Interviewer: What is the target?

Designer: A Bacillota protein annotated as acyl-coenzyme A thioesterase THEM4. Everything here about binding is estimated from modeled structures and has not been tested experimentally.

Interviewer: The binder is a nanobody, and both chains are numbered sequentially, without an antibody numbering scheme.

Target: MSEHSLTRQAMEAALRALEQQVQEEQAGTINSWLCPHFESCDPEGRIYTCSFALRKEYANPGGTLHGGLVGVIFDTAMGHLSALYAGGMTPTVTMNISYLRPVPVDGPVLVRSRLDKPGQTINYISAEAFTASAPEKILATASGAYLALRNK

Starting binder: QVQLVESGGGLVQAGGSLRLSCAASGLTFSRNASGWFRQAPGKEREFVAAIYRSGSTTYADSVKGRFTISRDNSKNTQYLQMNSLKPEDTAVYYCAAFYVRTGGGPSIKIYWGQGTQVTVSS

Predicted complex (target, then binder):
């Protein structure tokens, strides 16, 4: 049973379960405030798209998302995708971010993550951030490596 | 270790009802999302229903209004009530649990039962 293909619906249910549990168990923390909301997924491409409801309190003095918090939304989205495919703990090893355009805080921001290379030890993930109204205008990109600590 | 054991499958005529049960050991349904999937011969396993830790539920469009997922936390068991059964509901039904941890970073694993056969005759 452990080697059956992941279906889109199983992937969606798993990611929604993680989202809800973060909201419940980590209320009052940054993880709850910047909790992803499931939008879509593609298990064949190993792609997960989520959205973040940002707040004005997350802005730098220029009125756009603080660069450190851009890192938080990427790490959260990529980490949730990695956790699903790892089937266990998935600590971040590295993450690199390119800041292309300011990220607005007045509407939702989408993050699309792809598990580029699944591994027995390391998952390599790339991601991009955008708004629904202008999906071609990429706001930032990330790439990272996540440990895949599988329980026997 | 985690085990999920389904029961309640069988043969039923179209229009009839069945209730599937899934008892868990090694994890608790009150703290984890769970659901049901099914696989007909020659087809991929497909989603049927899920119940999340909050108690909220989701259903595949093909079963909405006919199937109801529920759980009894005191018995550590989830259920699928299947009404108005159709021949196309014939499949092996699998219990699933979505074991989630958030402390120390995100972790999720999907556990599957062995399956129980449901056959709906015309």
């Amino acid at each position: 049973m452990s080697e059956h293909s992941l279906t889109r619906q199983a992937m969606e249910a798993a990611l929604r379960a993680l989202e809800q549990q973060v909201q419940e168990e980590q209320a009052g923390t940054i993880n709850s405030w910047l909790c992803p909301h499931f939008e879509s997924c593609d298990p064949e491409g190993r792609i997960y798209t989520c959205s973040f409801a940002l707040r004005k309190e997350y802005a730098n003095p220029g009125g756009t998302l603080h660069g450190g918090l851009v890192g938080v939304i990427f790490d959260t989205a990529m980490g949730h995708l990695s956790a699903l495919y790892a089937g266990g703990m998935t600590p971040t090893v590295t993450m690199n971010i390119s800041y292309l355009r300011p990220v607005p805080v007045d509407g939702p921001v989408l993050v699309r993550s792809r598990l580029d290379k699944p591994g027995q030890t390391i998952n390599y993930i790339s991601a991009e951030a955008f708004t629904a109204s202008a999906p071609e205008k990429i706001l930032a990109t990330a790439s990272g490596a996540y440990l895949a600590l599988r329980n026997k | 270790q985690v085990q999920l054991v389904e029961s309640g499958g069988g043969l039923v005529q179209a229009g009839g009802s069945l209730r599937l049960s899934c008892a868990a050991s090694g994890l608790t349904f009150s703290r984890n999302a769970s659901g049901w999937f099914r696989q007909a011969p020659g087809k991929e396993r497909e989603f049927v229903a899920a119940i999340y830790r909050s108690g909220s539920t989701t259903y595949a469009d093909s079963v909405k209004g006919r199937f109801t997922i529920s759980r009894d936390n005191s018995k550590n068991t989830q259920y699928l009530q299947m009404n108005s059964l159709k021949p196309e509901d014939t499949a092996v039904y699998y219990c699933a649990a979505f074991y989630v941890r958030t402390g120390g970073g995100p972790s999720i694993k999907i556990y599957w039962g062995q399956g129980t056969q449901v056959t709906v005759s015309s």

Where is the site?

Designer: Mainly along the target helix running from Q9 to E25, plus a helical patch at H80, A83 and L84 and the loop after it. The binder's CDR3 reaches across both helices, while CDR2 sits near target Q20 and E25. Each candidate is compared with the parent sequence, the best design so far.

Interviewer: Binder K109, in CDR3, rests against target G87. Does K109Y leave binding intact?

Designer: No, it is predicted to impair binding severely. The tyrosine leaves G87 and only grazes target M1. Despite new hydrogen bonds elsewhere, a rigid ring seems a poor substitute for flexible, charged lysine here.

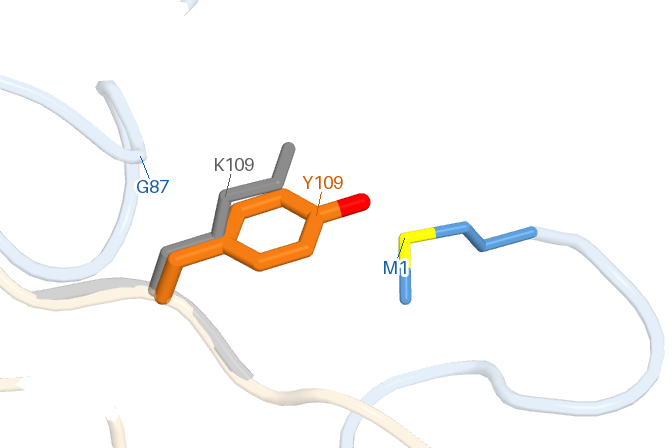
K109Y near target M1 and G87, with the old side chain gray, the new one orange and target residues blue. The close-ups each come from a single predicted structure, whose polar contacts are dashed; the discussion ignores those that don't recur across predictions.

Interviewer: Binder S54 hydrogen-bonds to target Q20, V100 contacts A17, L18 and Q21, and I108 contacts A14, A83 and L84. Is S54H+V100E+I108F worth synthesizing for tighter binding?

Designer: No, it is expected to bind far worse, and no reliable complex emerges. A charge beside target L18 or a ring between the helices could be costly, but the mutations can't be judged separately.

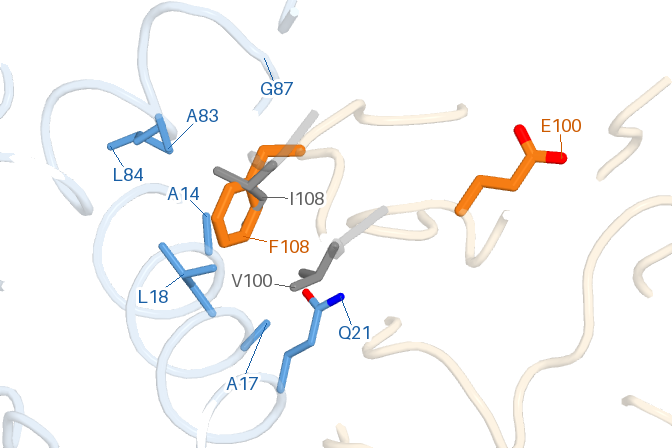
I108F and V100E with target A14, A17, L18, Q21, A83 and L84.

Interviewer: Binder F98 lies over target A13, A14 and A17. Rate F98L: helps, hurts, or neutral?

Designer: It hurts the prediction badly. Leucine keeps A13 and A17 but loses A14. Alanines leave a shallow nonpolar surface, which a flat ring probably covers better.

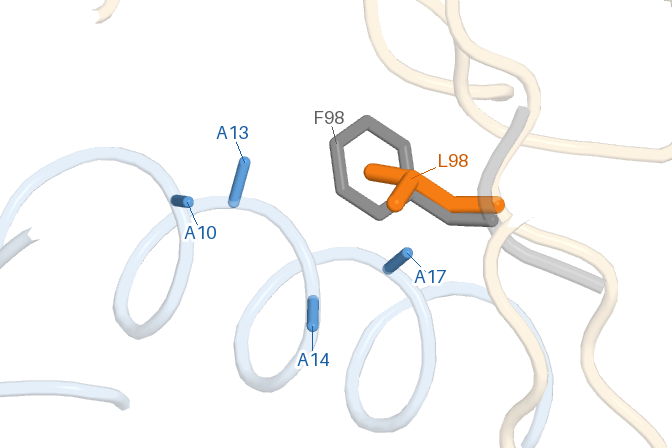
F98L with target A10, A13, A14 and A17.

Interviewer: Binder T102 touches target Q21, V22 and Q26, with hydrogen bonds to E25 and Q26. How's binding affected by T102L?

Designer: Positively, in the model, so this becomes the parent sequence. Leucine gives up those hydrogen bonds but nestles against all four residues. Covering V22 and the carbon portions of its polar neighbors may be worth more than bonds that water could also supply.

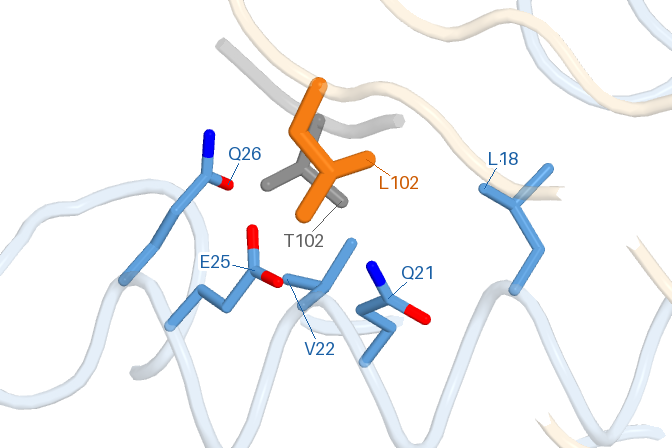
T102L with target Q21, V22, E25 and Q26.

Interviewer: Binder R53 now forms salt bridges with target E24 and E25, F98 covers A13 and A14, and S107 touches G88. Tell me whether R53H+F98L+S107W gains or loses affinity.

Designer: It loses a great deal of predicted affinity, and its placement is uncertain. F98L was already damaging alone, so this says little about the other mutations.

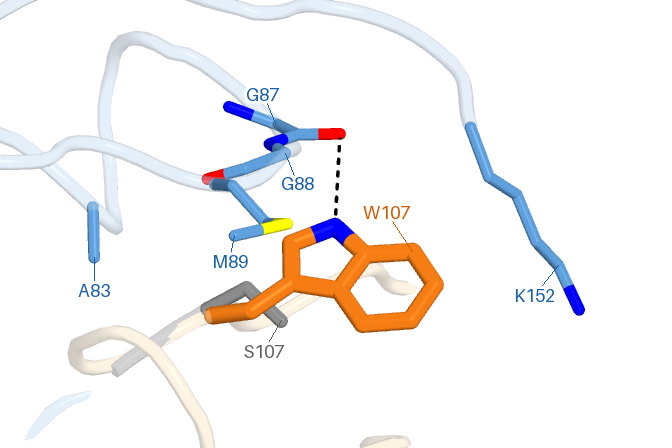
S107W with target A83, G87, G88, M89 and K152.

Interviewer: Binder Y52 lies along target R16, A17 and Q20, S107 meets G88, and I108 sits among A14, L18, A83 and L84. Does Y52I+S107V+I108R make the binder stickier?

Designer: No, it is computed to be much less sticky, with no trustworthy binding arrangement. Arginine in that hydrophobic pocket is a plausible cause, though losing the tyrosine ring could also matter.

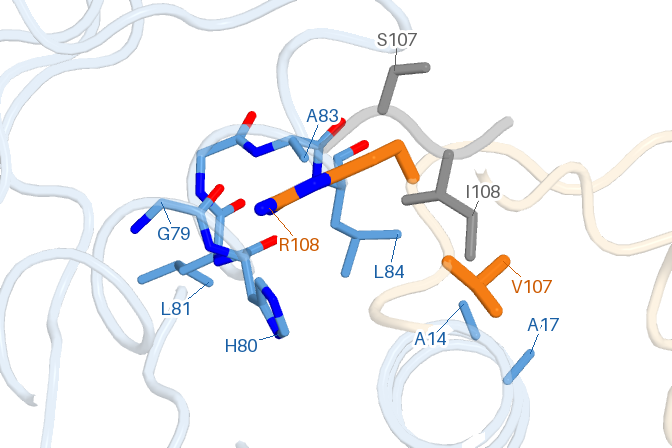
I108R and S107V, laid onto the earlier design's pose, with target A14, A17, H80, A83 and L84.

Interviewer: Binder R31, in CDR1, just brushes target Q21. Does R31K leave binding intact?

Designer: Yes, predicted binding is essentially untouched, and the parent sequence stays. Lysine keeps both the charge and the glancing contact, as one might expect at the interface's edge.

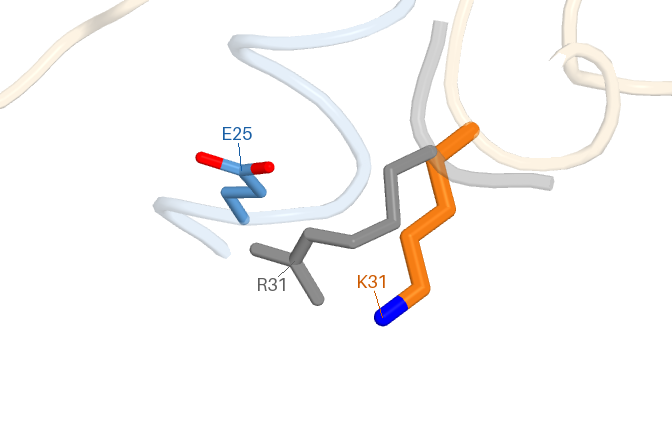
R31K with target E25.

Interviewer: Back to binder F98, over target A13 and A14. Is F98Y worth synthesizing if I want tighter binding?

Designer: No, it probably binds far worse. Tyrosine touches A13, A14 and A17, so the contacts don't explain the drop. Perhaps its hydroxyl is poorly accommodated. Together with leucine, it suggests this spot needs both phenylalanine's shape and its nonpolar character.

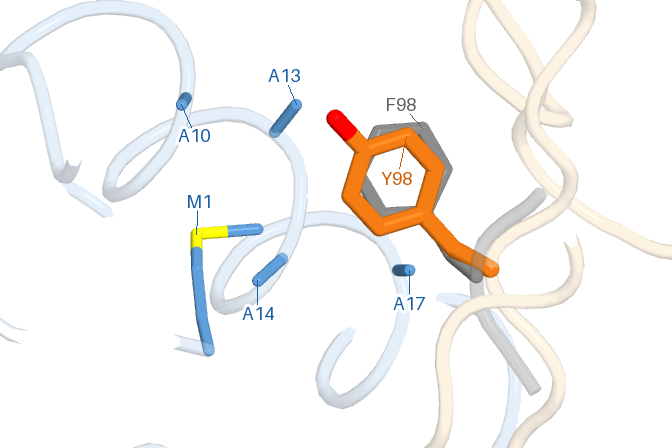
F98Y with target A10, A13, A14 and A17.

Interviewer: Binder R53 pairs with target E24 and E25, S54 has a backbone hydrogen bond with E24, and I108 fills the pocket by A14, L18, A83 and L84. How would you rate R53H+S54F+I108P?

Designer: It hurts predicted binding greatly, leaving no dependable model of the complex. Mostly uncharged histidine would weaken the salt bridges, phenylalanine crowds a polar spot, and proline constrains the loop. Any could contribute.

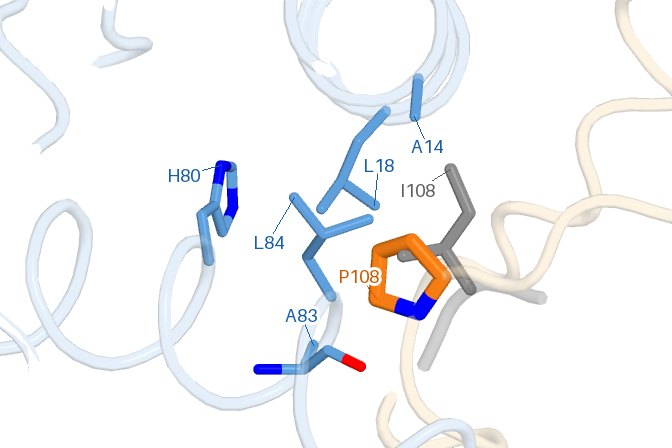
I108P, laid onto the earlier design's pose, with target A14, L18, H80, A83 and L84.

Interviewer: Binder R31 skims target Q21, V100 contacts L18 and Q21, and I108 occupies that same pocket. How's binding affected by R31K+V100I+I108L?

Designer: It improves in the prediction, and all three mutations enter the parent sequence. K31 remains peripheral and L108 keeps the pocket contacts. I100 adds target A17 but loses a backbone hydrogen bond to Q21, while binder R53 lets go of E24. Better nonpolar packing is a reasonable guess, without singling out one mutation.

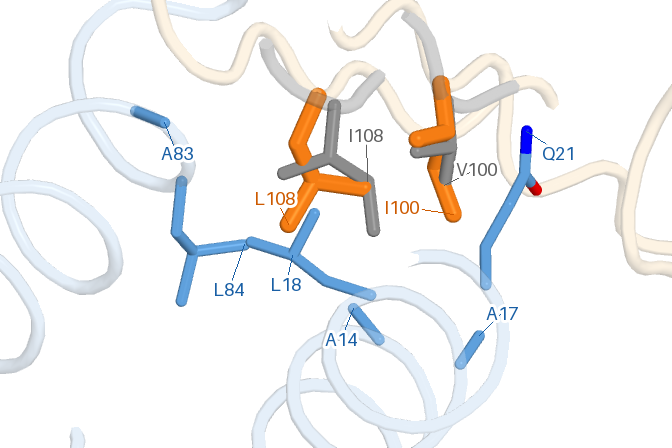
I108L and V100I with target A14, A17, L18, Q21, A83 and L84.

Interviewer: Binder R53 bridges to target E25, S56 hardly reaches Q20, and P106 touches L18, H80 and A83. Does R53K+S56K+P106V gain or lose affinity?

Designer: It gains predicted affinity and becomes the parent sequence. K53 keeps the salt bridge, and K56 stays marginal. V106 retains L18 and H80, drops A83, and forms a backbone-to-backbone hydrogen bond with target T90. Replacing proline frees a backbone NH, and extra positive charge may suit the nearby glutamates, but neither effect is isolated.

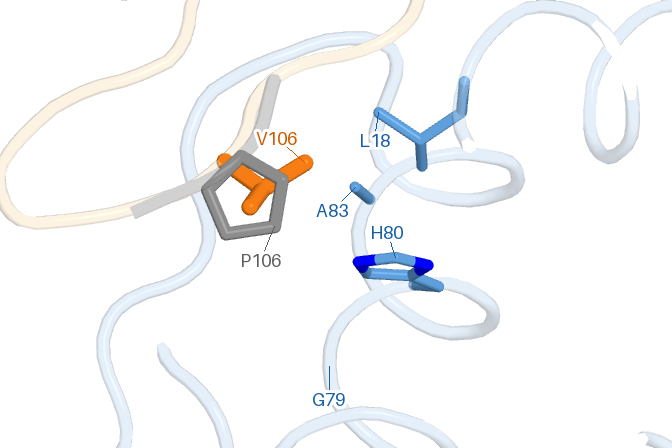
P106V with target L18, G79, H80 and A83.

Interviewer: Binder L108 contacts target A14, L18, A83 and L84. Does reverting it with L108I make the binder stickier?

Designer: No, it is modeled as about equally sticky, so leucine stays. Isoleucine touches the same residues, suggesting the pocket accepts either shape and hinting that V100I mattered more in the earlier gain. Binder V106 loses its bond to T90, so that bond may not be essential.

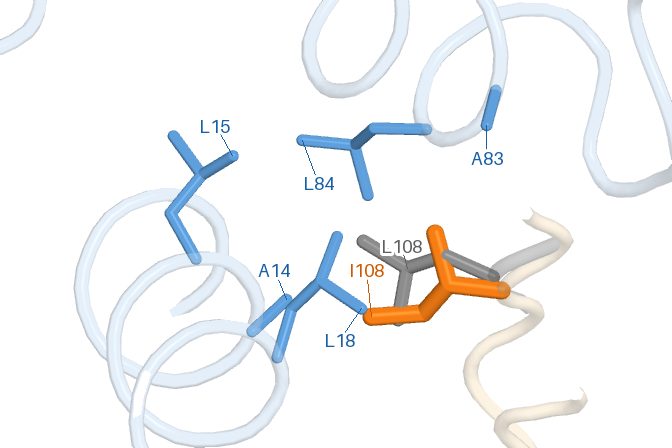
L108I with target A14, L15, L18, A83 and L84.

Interviewer: Binder A33, in CDR1, has only slight contact with target A17 and Q21. Does A33L leave binding intact?

Designer: No, computed binding weakens, and alanine stays. Leucine presses against A17 and some contacts appear elsewhere, but binder F47 loses A13, Y52 loses A17, and S54 loses its backbone bond with E24. The extra bulk seems to displace its neighbors.

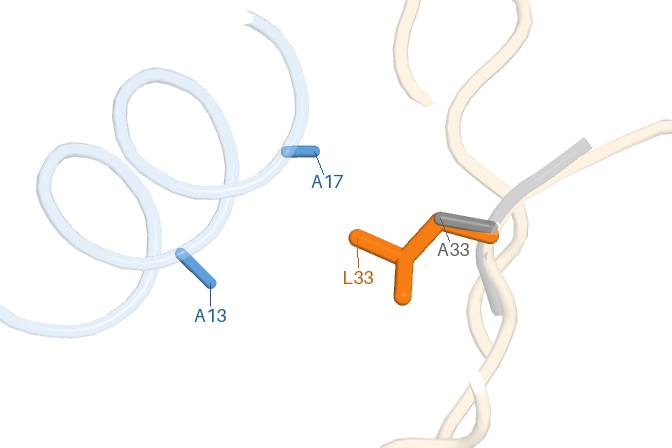
A33L with target A13 and A17.

Interviewer: Binder S107 lies against target G88 and M89. Is S107T worth making for tighter binding?

Designer: Probably not; predicted binding looks unchanged, and serine stays. Threonine keeps G88 and loses M89, while small contacts form elsewhere. This loop appears to tolerate either small polar residue.

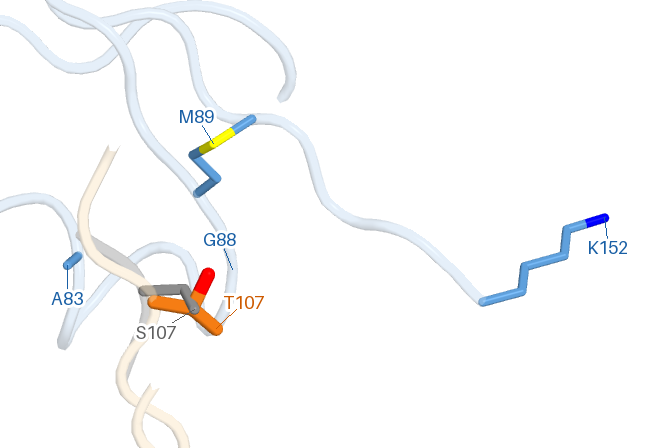
S107T with target A83, G88, M89 and K152.

Interviewer: Binder Y52 contacts target A17 and Q20, V106 touches L18 and H80 and bonds to T90, and S107 meets G88 and M89. Does Y52D+V106Y+S107V help, hurt, or make no difference?

Designer: It hurts predicted binding, so the parent sequence stands. D52 loses A17 and brings negative charge near target E24, which binder S54 releases. Y106 gains V22 and a hydrogen bond to Q26 but loses T90, while V107 keeps serine's contacts. Repulsion is a likely contributor, though not separable from the rest.

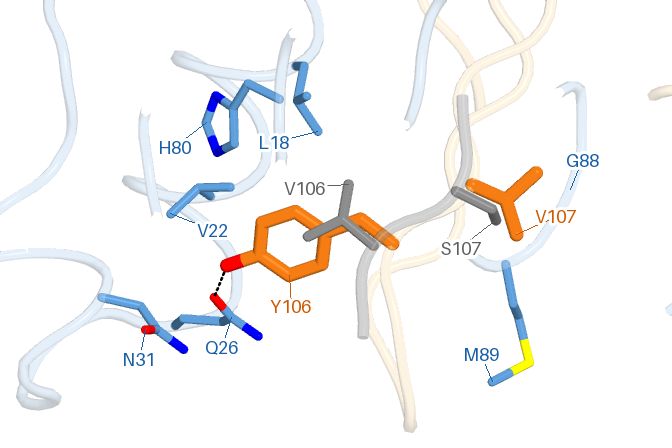
V106Y and S107V with target L18, V22, Q26, H80, G88 and M89.

Interviewer: Which design comes out best overall?

Designer: The one carrying R31K+R53K+S56K+V100I+T102L+P106V+I108L. It is predicted to bind far better than the start, with a confidently modeled interface.

Final binder: QVQLVESGGGLVQAGGSLRLSCAASGLTFSKNASGWFRQAPGKEREFVAAIYKSGKTTYADSVKGRFTISRDNSKNTQYLQMNSLKPEDTAVYYCAAFYIRLGGGVSLKIYWGQGTQVTVSS

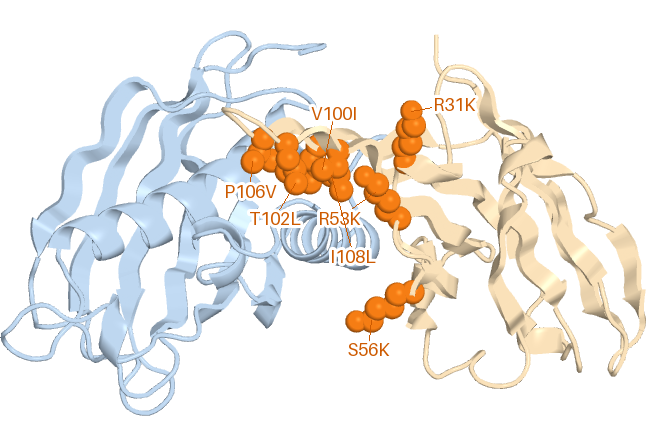
The final complex, target pale blue and binder pale orange, with side chains that differ from the start as orange spheres.

Interviewer: So what does this target want from a binder?

Designer: The predictions favor a closely fitted, nonpolar CDR3. That means phenylalanine at binder 98 over target A13, A14 and A17, isoleucine at 100 against L18, leucine at 102 beside V22, and leucine or isoleucine at 108 between the helices. Valine at 106 fits by H80, with serine or threonine at 107 and lysine at 109.

In CDR2, the favored design keeps tyrosine at 52, a positive charge at 53 facing target E25, and serine at 54 bonding to E24.

The predictions argue against leucine or tyrosine at binder 98, tyrosine at 109 and bulk at 33. Less certainly, since these appear only in combinations, they disfavor charge at 100, a charged, aromatic or proline residue at 108, histidine at 53, rings at 54, and an acid at 52.